Side-chain edits in a minibinder against CsgE

A tyrosine on an exposed helix lies at the centre of this site on CsgE, a curli production assembly/transport component from Persicobacter. All structures and outcomes here come from computational prediction and assessment of the interface, not from measurement.

Target sequence: MMFLWSVLFPPQETLTGFLVDQTITPPGREFFSQFEKQWVWPKYSEGLTVEVKEKRAMGNSSEIVITVNNEQAGVFMISPRPEVIEAYSTYAVGRVHGFIRNNQDLLKAFDLLGNGIY

Starting binder, 75 residues: DNSDDYELQEKVWDLFDKALSKVNSMSDDPDDDDDEERRRKLFKILTKLIRIFQENGPDVAEEILEILEEFLEII

Backbone model:
């Protein structure tokens, strides 16, 4: 039974990474929406998982933590204001692209370890 | 050369972080609608600068760096 590796390859889902929304609040969901709208998978990012996580901070602020294969790529403080969310989501796209570009070998190694090589 | 390009780009990203934080901490005095509008416009300017830097990278990094240094001195 070994065929479904179709060998050739499943249709493109595995040629890009996975972008995961783990935000909680309406501002966090809007951050993710803006981030996703602007996101373009860079070269050599196949199989990477980018997670956008949210932790409540003091007051109306939220801490957005973005990881790539469970490695922290950046931390961003947002508030419910639309211009703040747009600016920080735009900034975050650039920072996470840079993180992926600068850490390709490490991220590929963690993919093997974290991808359930049990 | 490539190593200088990466260092310069990282400086630009660090200055964007500082500029965003500084604008984010600006007073939005409820008694002054002009403060709120100014703060909003500054975020829009930074967003556009970030997009320009993302699209052009090393070609505009030095120019963006200078703009951000002046931006941080003015605000």
């Amino acid at each position: 039974m070994m065929f479904l590796w179709s060998v050739l390859f499943p249709p493109q889902e595995t040629l890009t990474g996975f972008l995961v929304d783990q935000t909680i609040t309406p501002p966090g969901r809007e951050f993710f929406s803006q981030f996703e709208k602007q996101w373009v998978w860079p070269k050599y990012s196949e199989g990477l998982t980018v997670e956008v996580k949210e932790k409540r901070a003091m007051g109306n602020s939220s801490e957005i933590v973005i990881t790539v294969n469970n490695e922290q790529a950046g931390v961003f403080m947002i508030s419910p204001r639309p211009e703040v969310i747009e600016a920080y989501s735009t900034y975050a796209v650039g920072r996470v692209h840079g993180f992926i570009r600068n850490n390709q070998d490490l991220l590929k190694a963690f993919d093997l370890l974290g991808n359930g090589i049990y | 050369d490539n190593s200088d390009d990466y260092e310069l780009q990282e400086k630009v990203w660090d200055l964007f972080d500082k500029a965003l934080s500084k604008v984010n901490s600006m007073s939005d005095d409820p008694d002054d609608d002009d403060d709120e509008e100014r703060r909003r416009k500054l975020f829009k300017i930074l967003t556009k600068l970030i997009r320009i830097f993302q699209e052009n990278g090393p070609d505009v990094a030095e120019e963006i760096l200078e703009i951000l240094e002046e931006f941080l001195e003015i605000i």

That tyrosine, target Y91, meets W13, F16 and L20 from the binder's first helix and I50 from its second. Binder E10 and D14 form salt bridges with target R95, while binder F43 lies against target E83, V84 and A87. Each mutant is made from the running best, initially the starting binder, and compared with it. All edits are to the binder.

Mutant 1. W13V with I50Y is predicted to weaken affinity greatly. In the first helix, W13 covers target Y91, G94 and R95; valine keeps the backbone hydrogen bond to Y91 but otherwise reaches only R95. Opposite it, Y50 extends to G94 and hydrogen-bonds to the target backbone, while the binder's E10 salt bridge and Q54 hydrogen bond disappear. The new polar contacts probably cannot replace the broad indole, although either edit could be responsible.

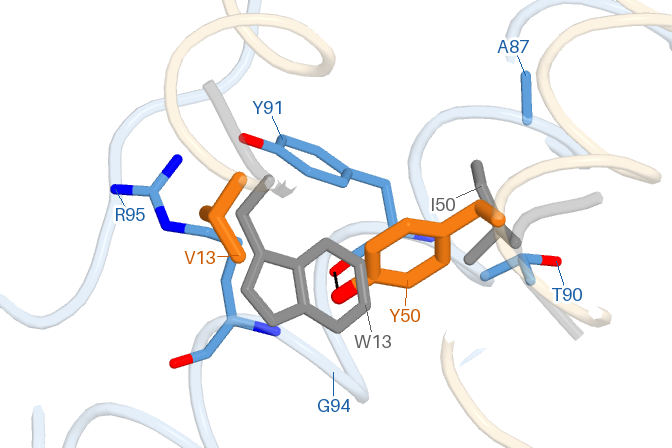
W13V and I50Y near target T90, Y91, G94 and R95, with old side chains gray, new ones orange and target residues blue. Dashes in these pictures mark polar contacts in a single prediction; a bond that most other predictions lack is treated as absent in the text.

Mutant 2. With Y6M and F43Y installed, the binder is expected to prove far inferior. Position 6, early in the first helix, trades a glancing contact with target R101 for packing against N102. In the second helix, Y43 meets the same target residues as phenylalanine. The contacts do not explain the loss.

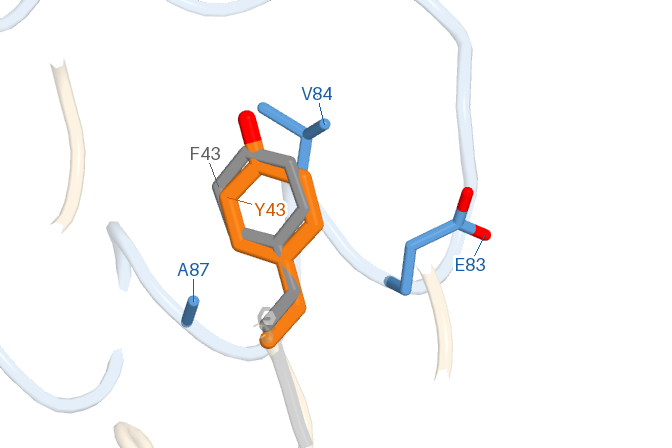
F43Y beside target E83, V84 and A87.

Mutant 3. Adding S21G and F43Y should make binding much weaker. Position 21 only grazes target Y88 as either residue, and Y43 again keeps its neighbours. Glycine may destabilize the first helix, but the recurrence of F43Y suggests that its hydroxyl is poorly accommodated.

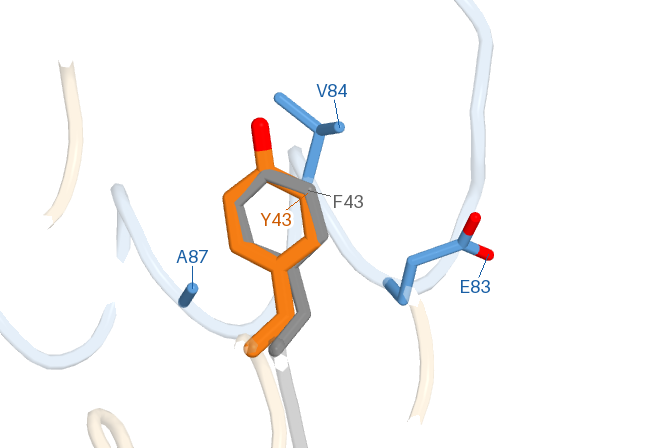
F43Y with target E83, V84 and A87.

Mutant 4. As a result of R40H and F43Y, predicted affinity decreases sharply. Histidine largely gives up the contact R40 makes with target E83, and Y43 no longer reaches A87. F43Y is never tested alone, but its showing with three different partners suggests that this largely nonpolar patch prefers an unsubstituted ring.

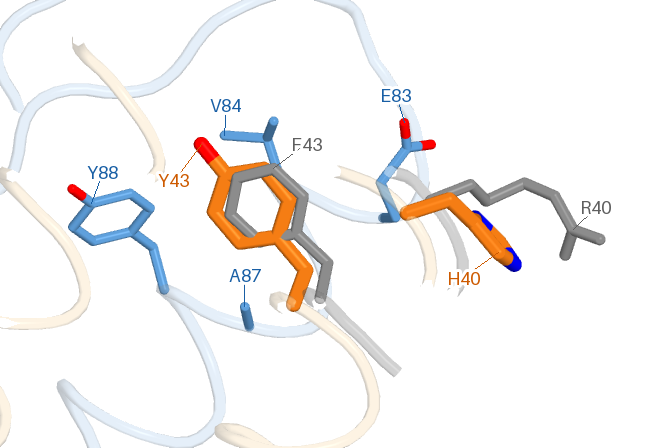
R40H and F43Y near target E83, V84, A87 and Y88.

Mutant 5. Q9G with F16V weakens modelled affinity. Glycine drops a marginal contact with target R101, V16 still touches Y91, and the bridge from binder D14 to target R95 is lost. Both new residues are smaller and favor helices less, so reduced coverage or a looser first helix could be the cause.

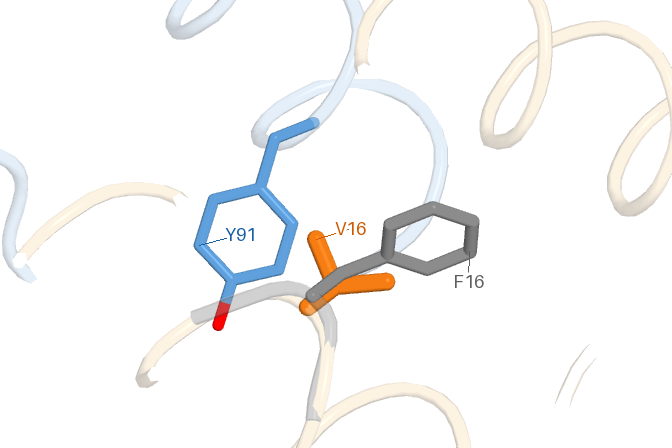
F16V beside target Y91.

Mutant 6. With Q54S installed, the binder is predicted to be superior. Glutamine, late in the second helix, hydrogen-bonds to the backbone of target T90 and rests against G94, whereas serine only brushes G94. The contacts do not account for the gain, but the glutamine's hydrogen bond appears dispensable. This mutant becomes the running best.

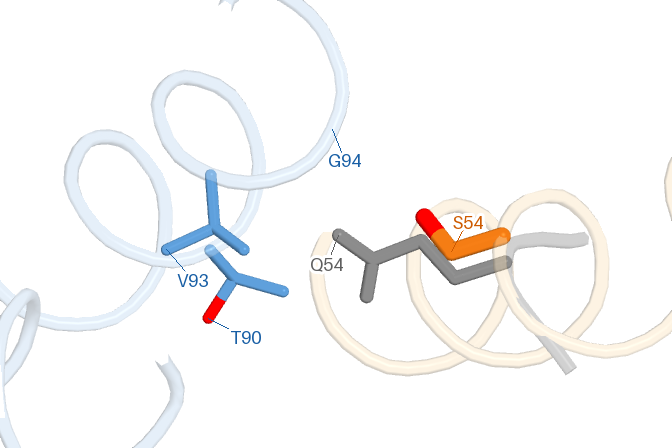
Q54S near target T90, V93 and G94.

Mutant 7. Adding F43K should make binding much weaker. No reliable bound arrangement is obtained, so the lysine's contacts are unknown. Although target E83 offers an opposite charge, a flexible, charged chain is probably a poor substitute for a flat ring over V84 and A87.

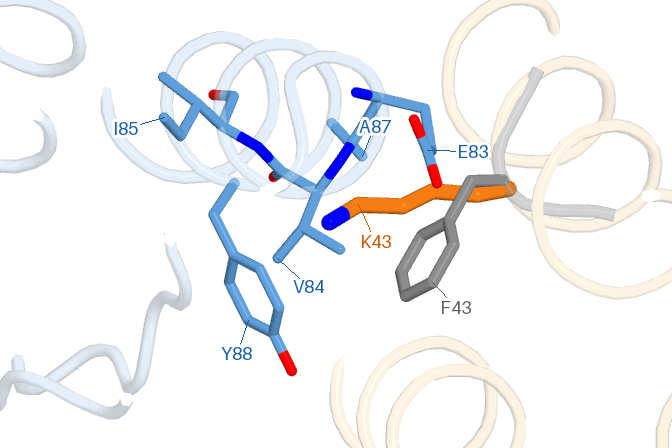
F43K, superimposed on the earlier design's pose, near target E83, V84 and A87.

Mutant 8. After Y6Q, computed affinity holds about level. In the running best, Y6 lies against target N102 and hydrogen-bonds to it, while glutamine only just reaches it. This peripheral contact seems to contribute little, and Y6 is retained.

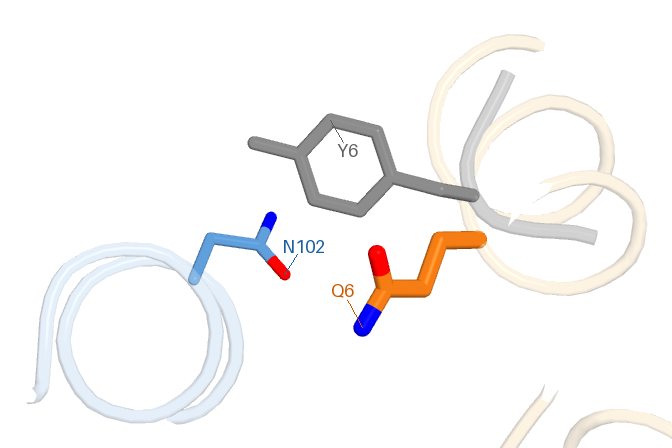
Y6Q beside target N102.

Mutant 9. N2P with N24Y improves predicted affinity. Position 2 makes no lasting contact with the target before or after. At position 24 in the first helix, asparagine merely skims target V84 and Y88; tyrosine lies against M77 and V84 and hydrogen-bonds to S61 and the I78 backbone. This reach onto the target's strands is the likelier source of the gain, though it is not isolated. Both edits enter the running best.

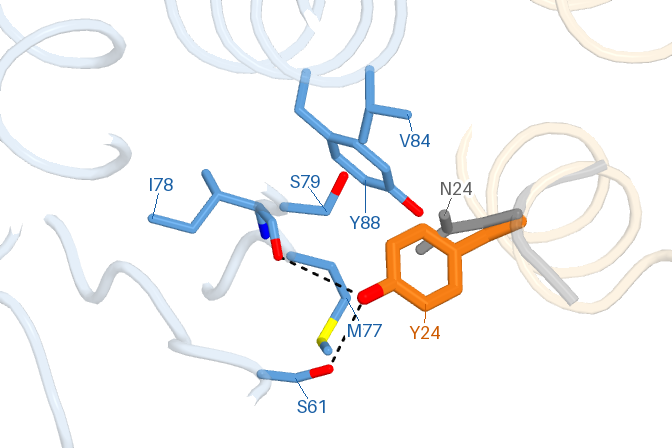
N24Y among target S61, M77, I78 and V84.

Mutant 10. With L20Y and Y24W installed, the binder is expected to be far inferior. Y20 adds target A87 to the leucine's contacts with Y88 and Y91. W24 keeps V84 but shifts toward S79 and R81, abandoning M77 and the tyrosine's hydrogen bonds. Polar contacts appear elsewhere, but binder W13 loses its backbone bond to Y91 and D14 its bridge to R95. The larger rings may displace the first helix.

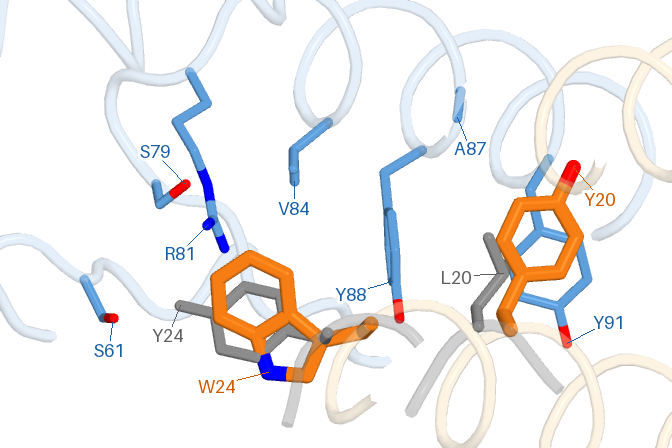
L20Y and Y24W near target S79, R81, V84, A87, Y88 and Y91.

Mutant 11. Adding E36A and S54R should make binding tighter. Alanine, in the second helix, gives up a salt bridge with target R81. Where serine scarcely met the target, arginine lies along V93 and G94 and hydrogen-bonds to Q38 and the T90 backbone. Its length and branched polar tip plausibly suit this spot, though E36A may also contribute. Both edits are carried into the running best.

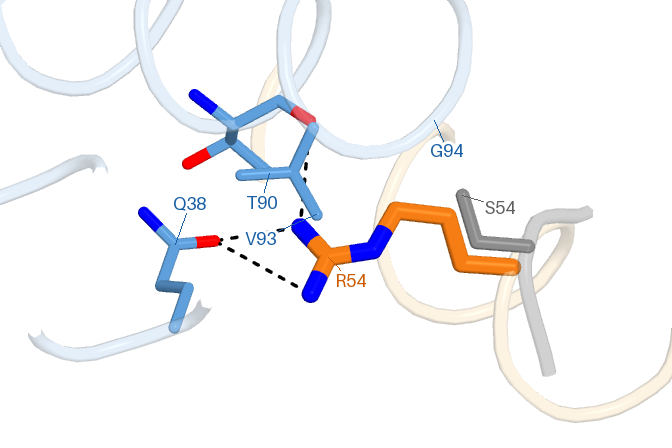
S54R with target Q38, T90, V93 and G94.

Mutant 12. Following Y24F and R40E, predicted affinity is essentially unchanged. F24 keeps target M77 and V84 without the hydrogen bond to I78, suggesting that the ring matters more than the hydroxyl. E40 still rests against target E83 despite their like charges, and binder E10 loses a hydrogen bond to target N102. Neither edit is kept.

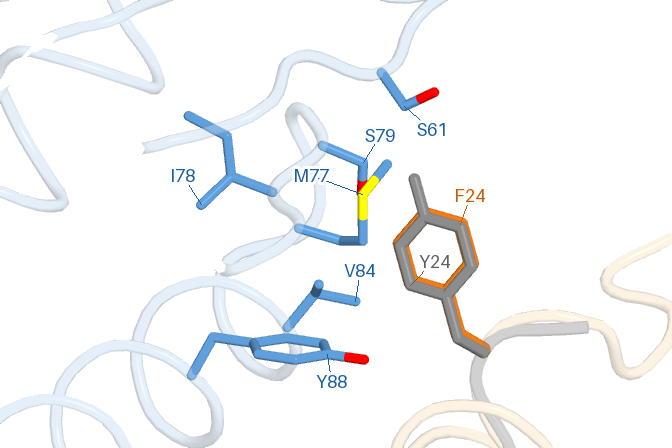
Y24F near target M77, I78 and V84.

Mutant 13. R51Y leaves modelled affinity about as it is. Arginine, in the second helix, forms a salt bridge with target E86, while tyrosine makes only faint contact with Q38 and T90. The bridge seems to add little, perhaps because water competes for both charges. R51 stays.

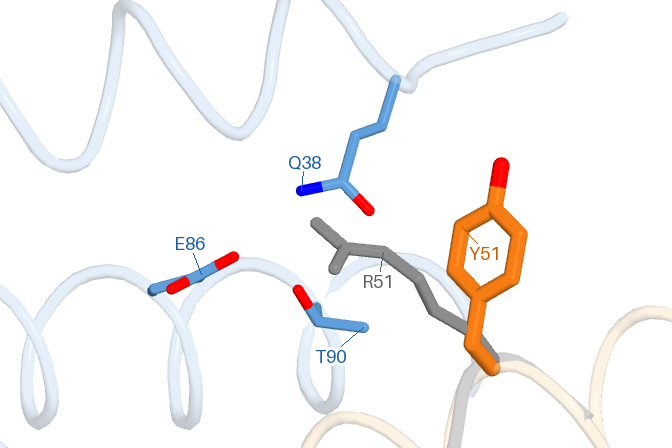
R51Y near target Q38, E86 and T90.

Mutant 14. With F16D and I50E installed, the binder is predicted to prove far inferior, and it cannot be placed on the target with confidence. F16 and I50 flank target Y91 from different helices, with I50 also meeting T90. Burying carboxylates there would be costly and might also disturb the binder's own core.

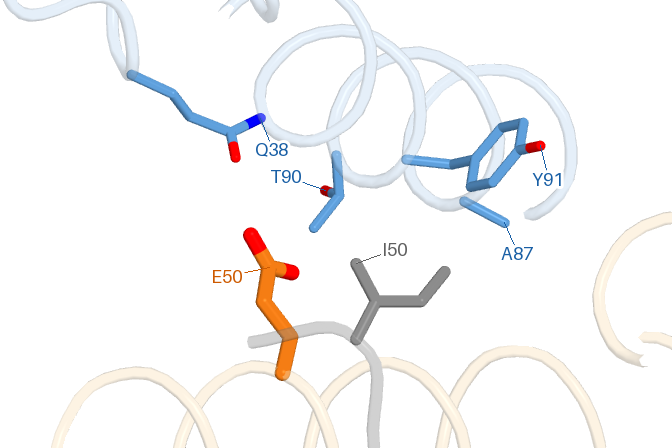
I50E, superimposed on the earlier design's pose, near target A87, T90 and Y91.

Mutant 15. Adding E10Q and R54K should make binding much weaker. The model yields no dependable complex. Glutamine lacks the charge that pairs E10 with target R95, and lysine lacks the guanidinium with which R54 can link target Q38 and T90. Since serine is tolerated at position 54, lost arginine contacts alone seem an insufficient explanation, but the edits are not separated.

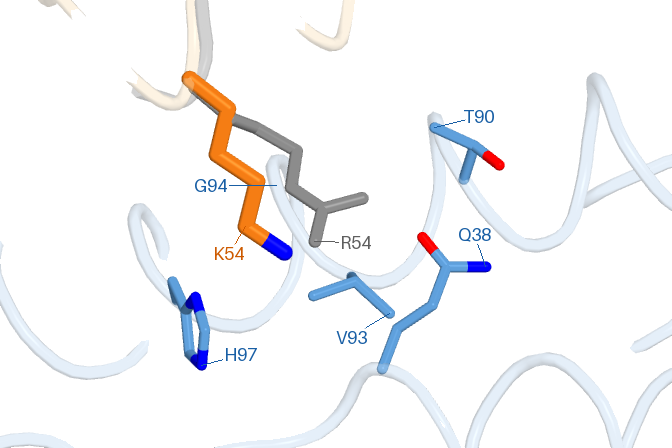
R54K, superimposed on the earlier design's pose, near target Q38, T90, V93 and G94.

Mutant 16. With S21T and R51H, computed affinity holds roughly steady. Threonine grazes target Y88 as serine does, and histidine exchanges the E86 salt bridge for contact with T90. The bridge again appears optional, and the running best is unchanged.

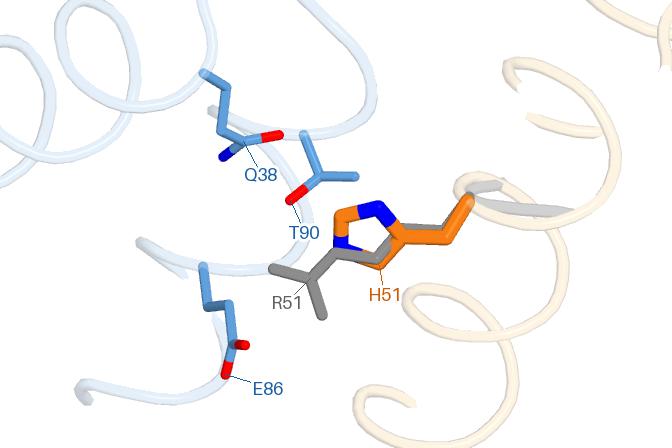
R51H near target Q38, E86 and T90.

Mutant 17. L20K with R51M is predicted to weaken affinity severely, leaving no trustworthy bound structure. Methionine cannot form the bridge to target E86, but other replacements at position 51 lose it harmlessly. Suspicion therefore falls on L20K, which would put a charge where leucine nestles against target Y88 and Y91.

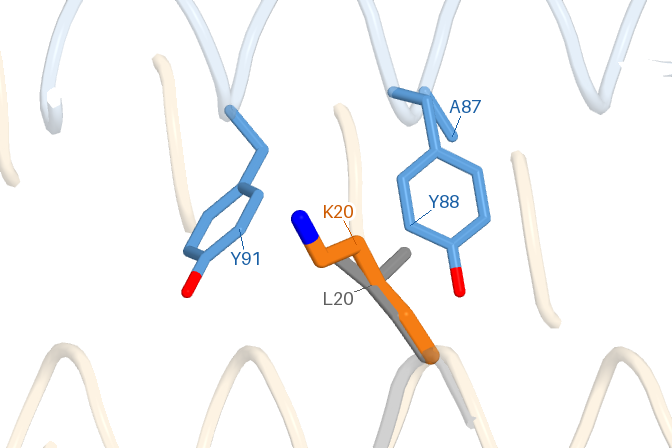
L20K, superimposed on the earlier design's pose, near target A87, Y88 and Y91.

Mutant 18. With L20F installed, the binder is expected to be far inferior. Phenylalanine keeps target Y88 and Y91, adds A87 and gains a backbone hydrogen bond to Y88. Binder D17 takes over from D14 at target R95 and bonds to Y91, while binder Y24 loses its bond to I78. As with L20Y, a ring here seems to shift the first helix, so added contacts need not mean a better fit.

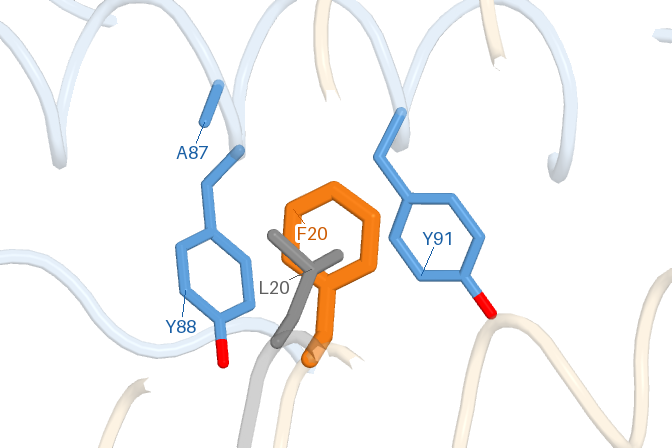
L20F with target A87, Y88 and Y91.

Mutant 19. Adding Q9M and W13F should make binding much weaker. The binder's placement is too uncertain to assign new contacts. Q9 makes only slight contact with target R101, whereas W13 spans Y91, G94 and R95. As with valine, a side chain smaller than tryptophan may cover too little of this surface, though neither replacement is tested alone.

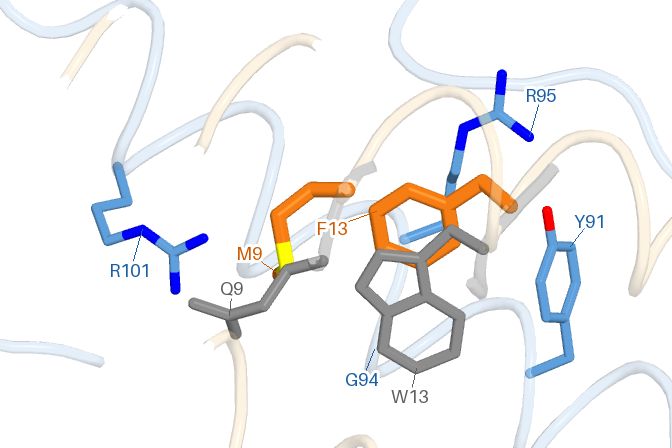
Q9M and W13F near target Y91, G94, R95 and R101.

The overall best is mutant 11, which differs from the start by N2P, N24Y, E36A and Q54R. Its interface is modelled with confidence, and it is predicted to bind far better than the starting binder.

Final binder: DPSDDYELQEKVWDLFDKALSKVYSMSDDPDDDDDAERRRKLFKILTKLIRIFRENGPDVAEEILEILEEFLEII

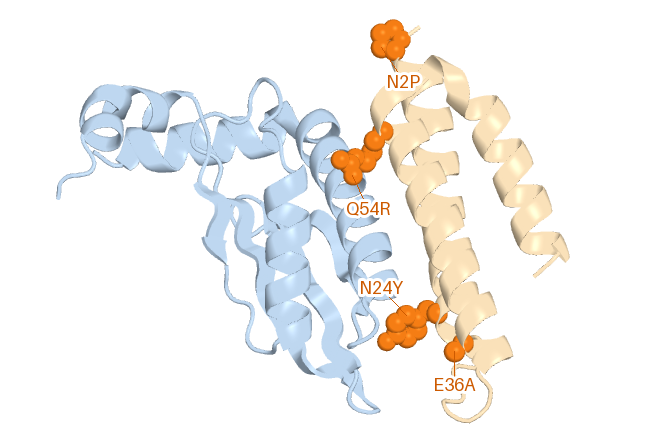
The final complex, with the target pale blue, the binder pale orange and side chains that differ from the start as orange spheres.

The predictions favor a close, nonpolar fit around target Y91: tryptophan at binder position 13, phenylalanine at 16, leucine at 20 and isoleucine at 50, with phenylalanine at 43 over target V84 and A87. The evidence is most direct for 20 and 43, since the others change only in pairs. At the margins, the models favor tyrosine or phenylalanine at 24 against target M77 and V84, arginine at 54 reaching Q38 and T90, and retention of the acidic E10 and D14 beside target R95. Binder positions 6 and 51 appear more forgiving. The predictions argue against charge in the nonpolar patch, a ring at 20, an added hydroxyl at 43 and a smaller side chain at 13.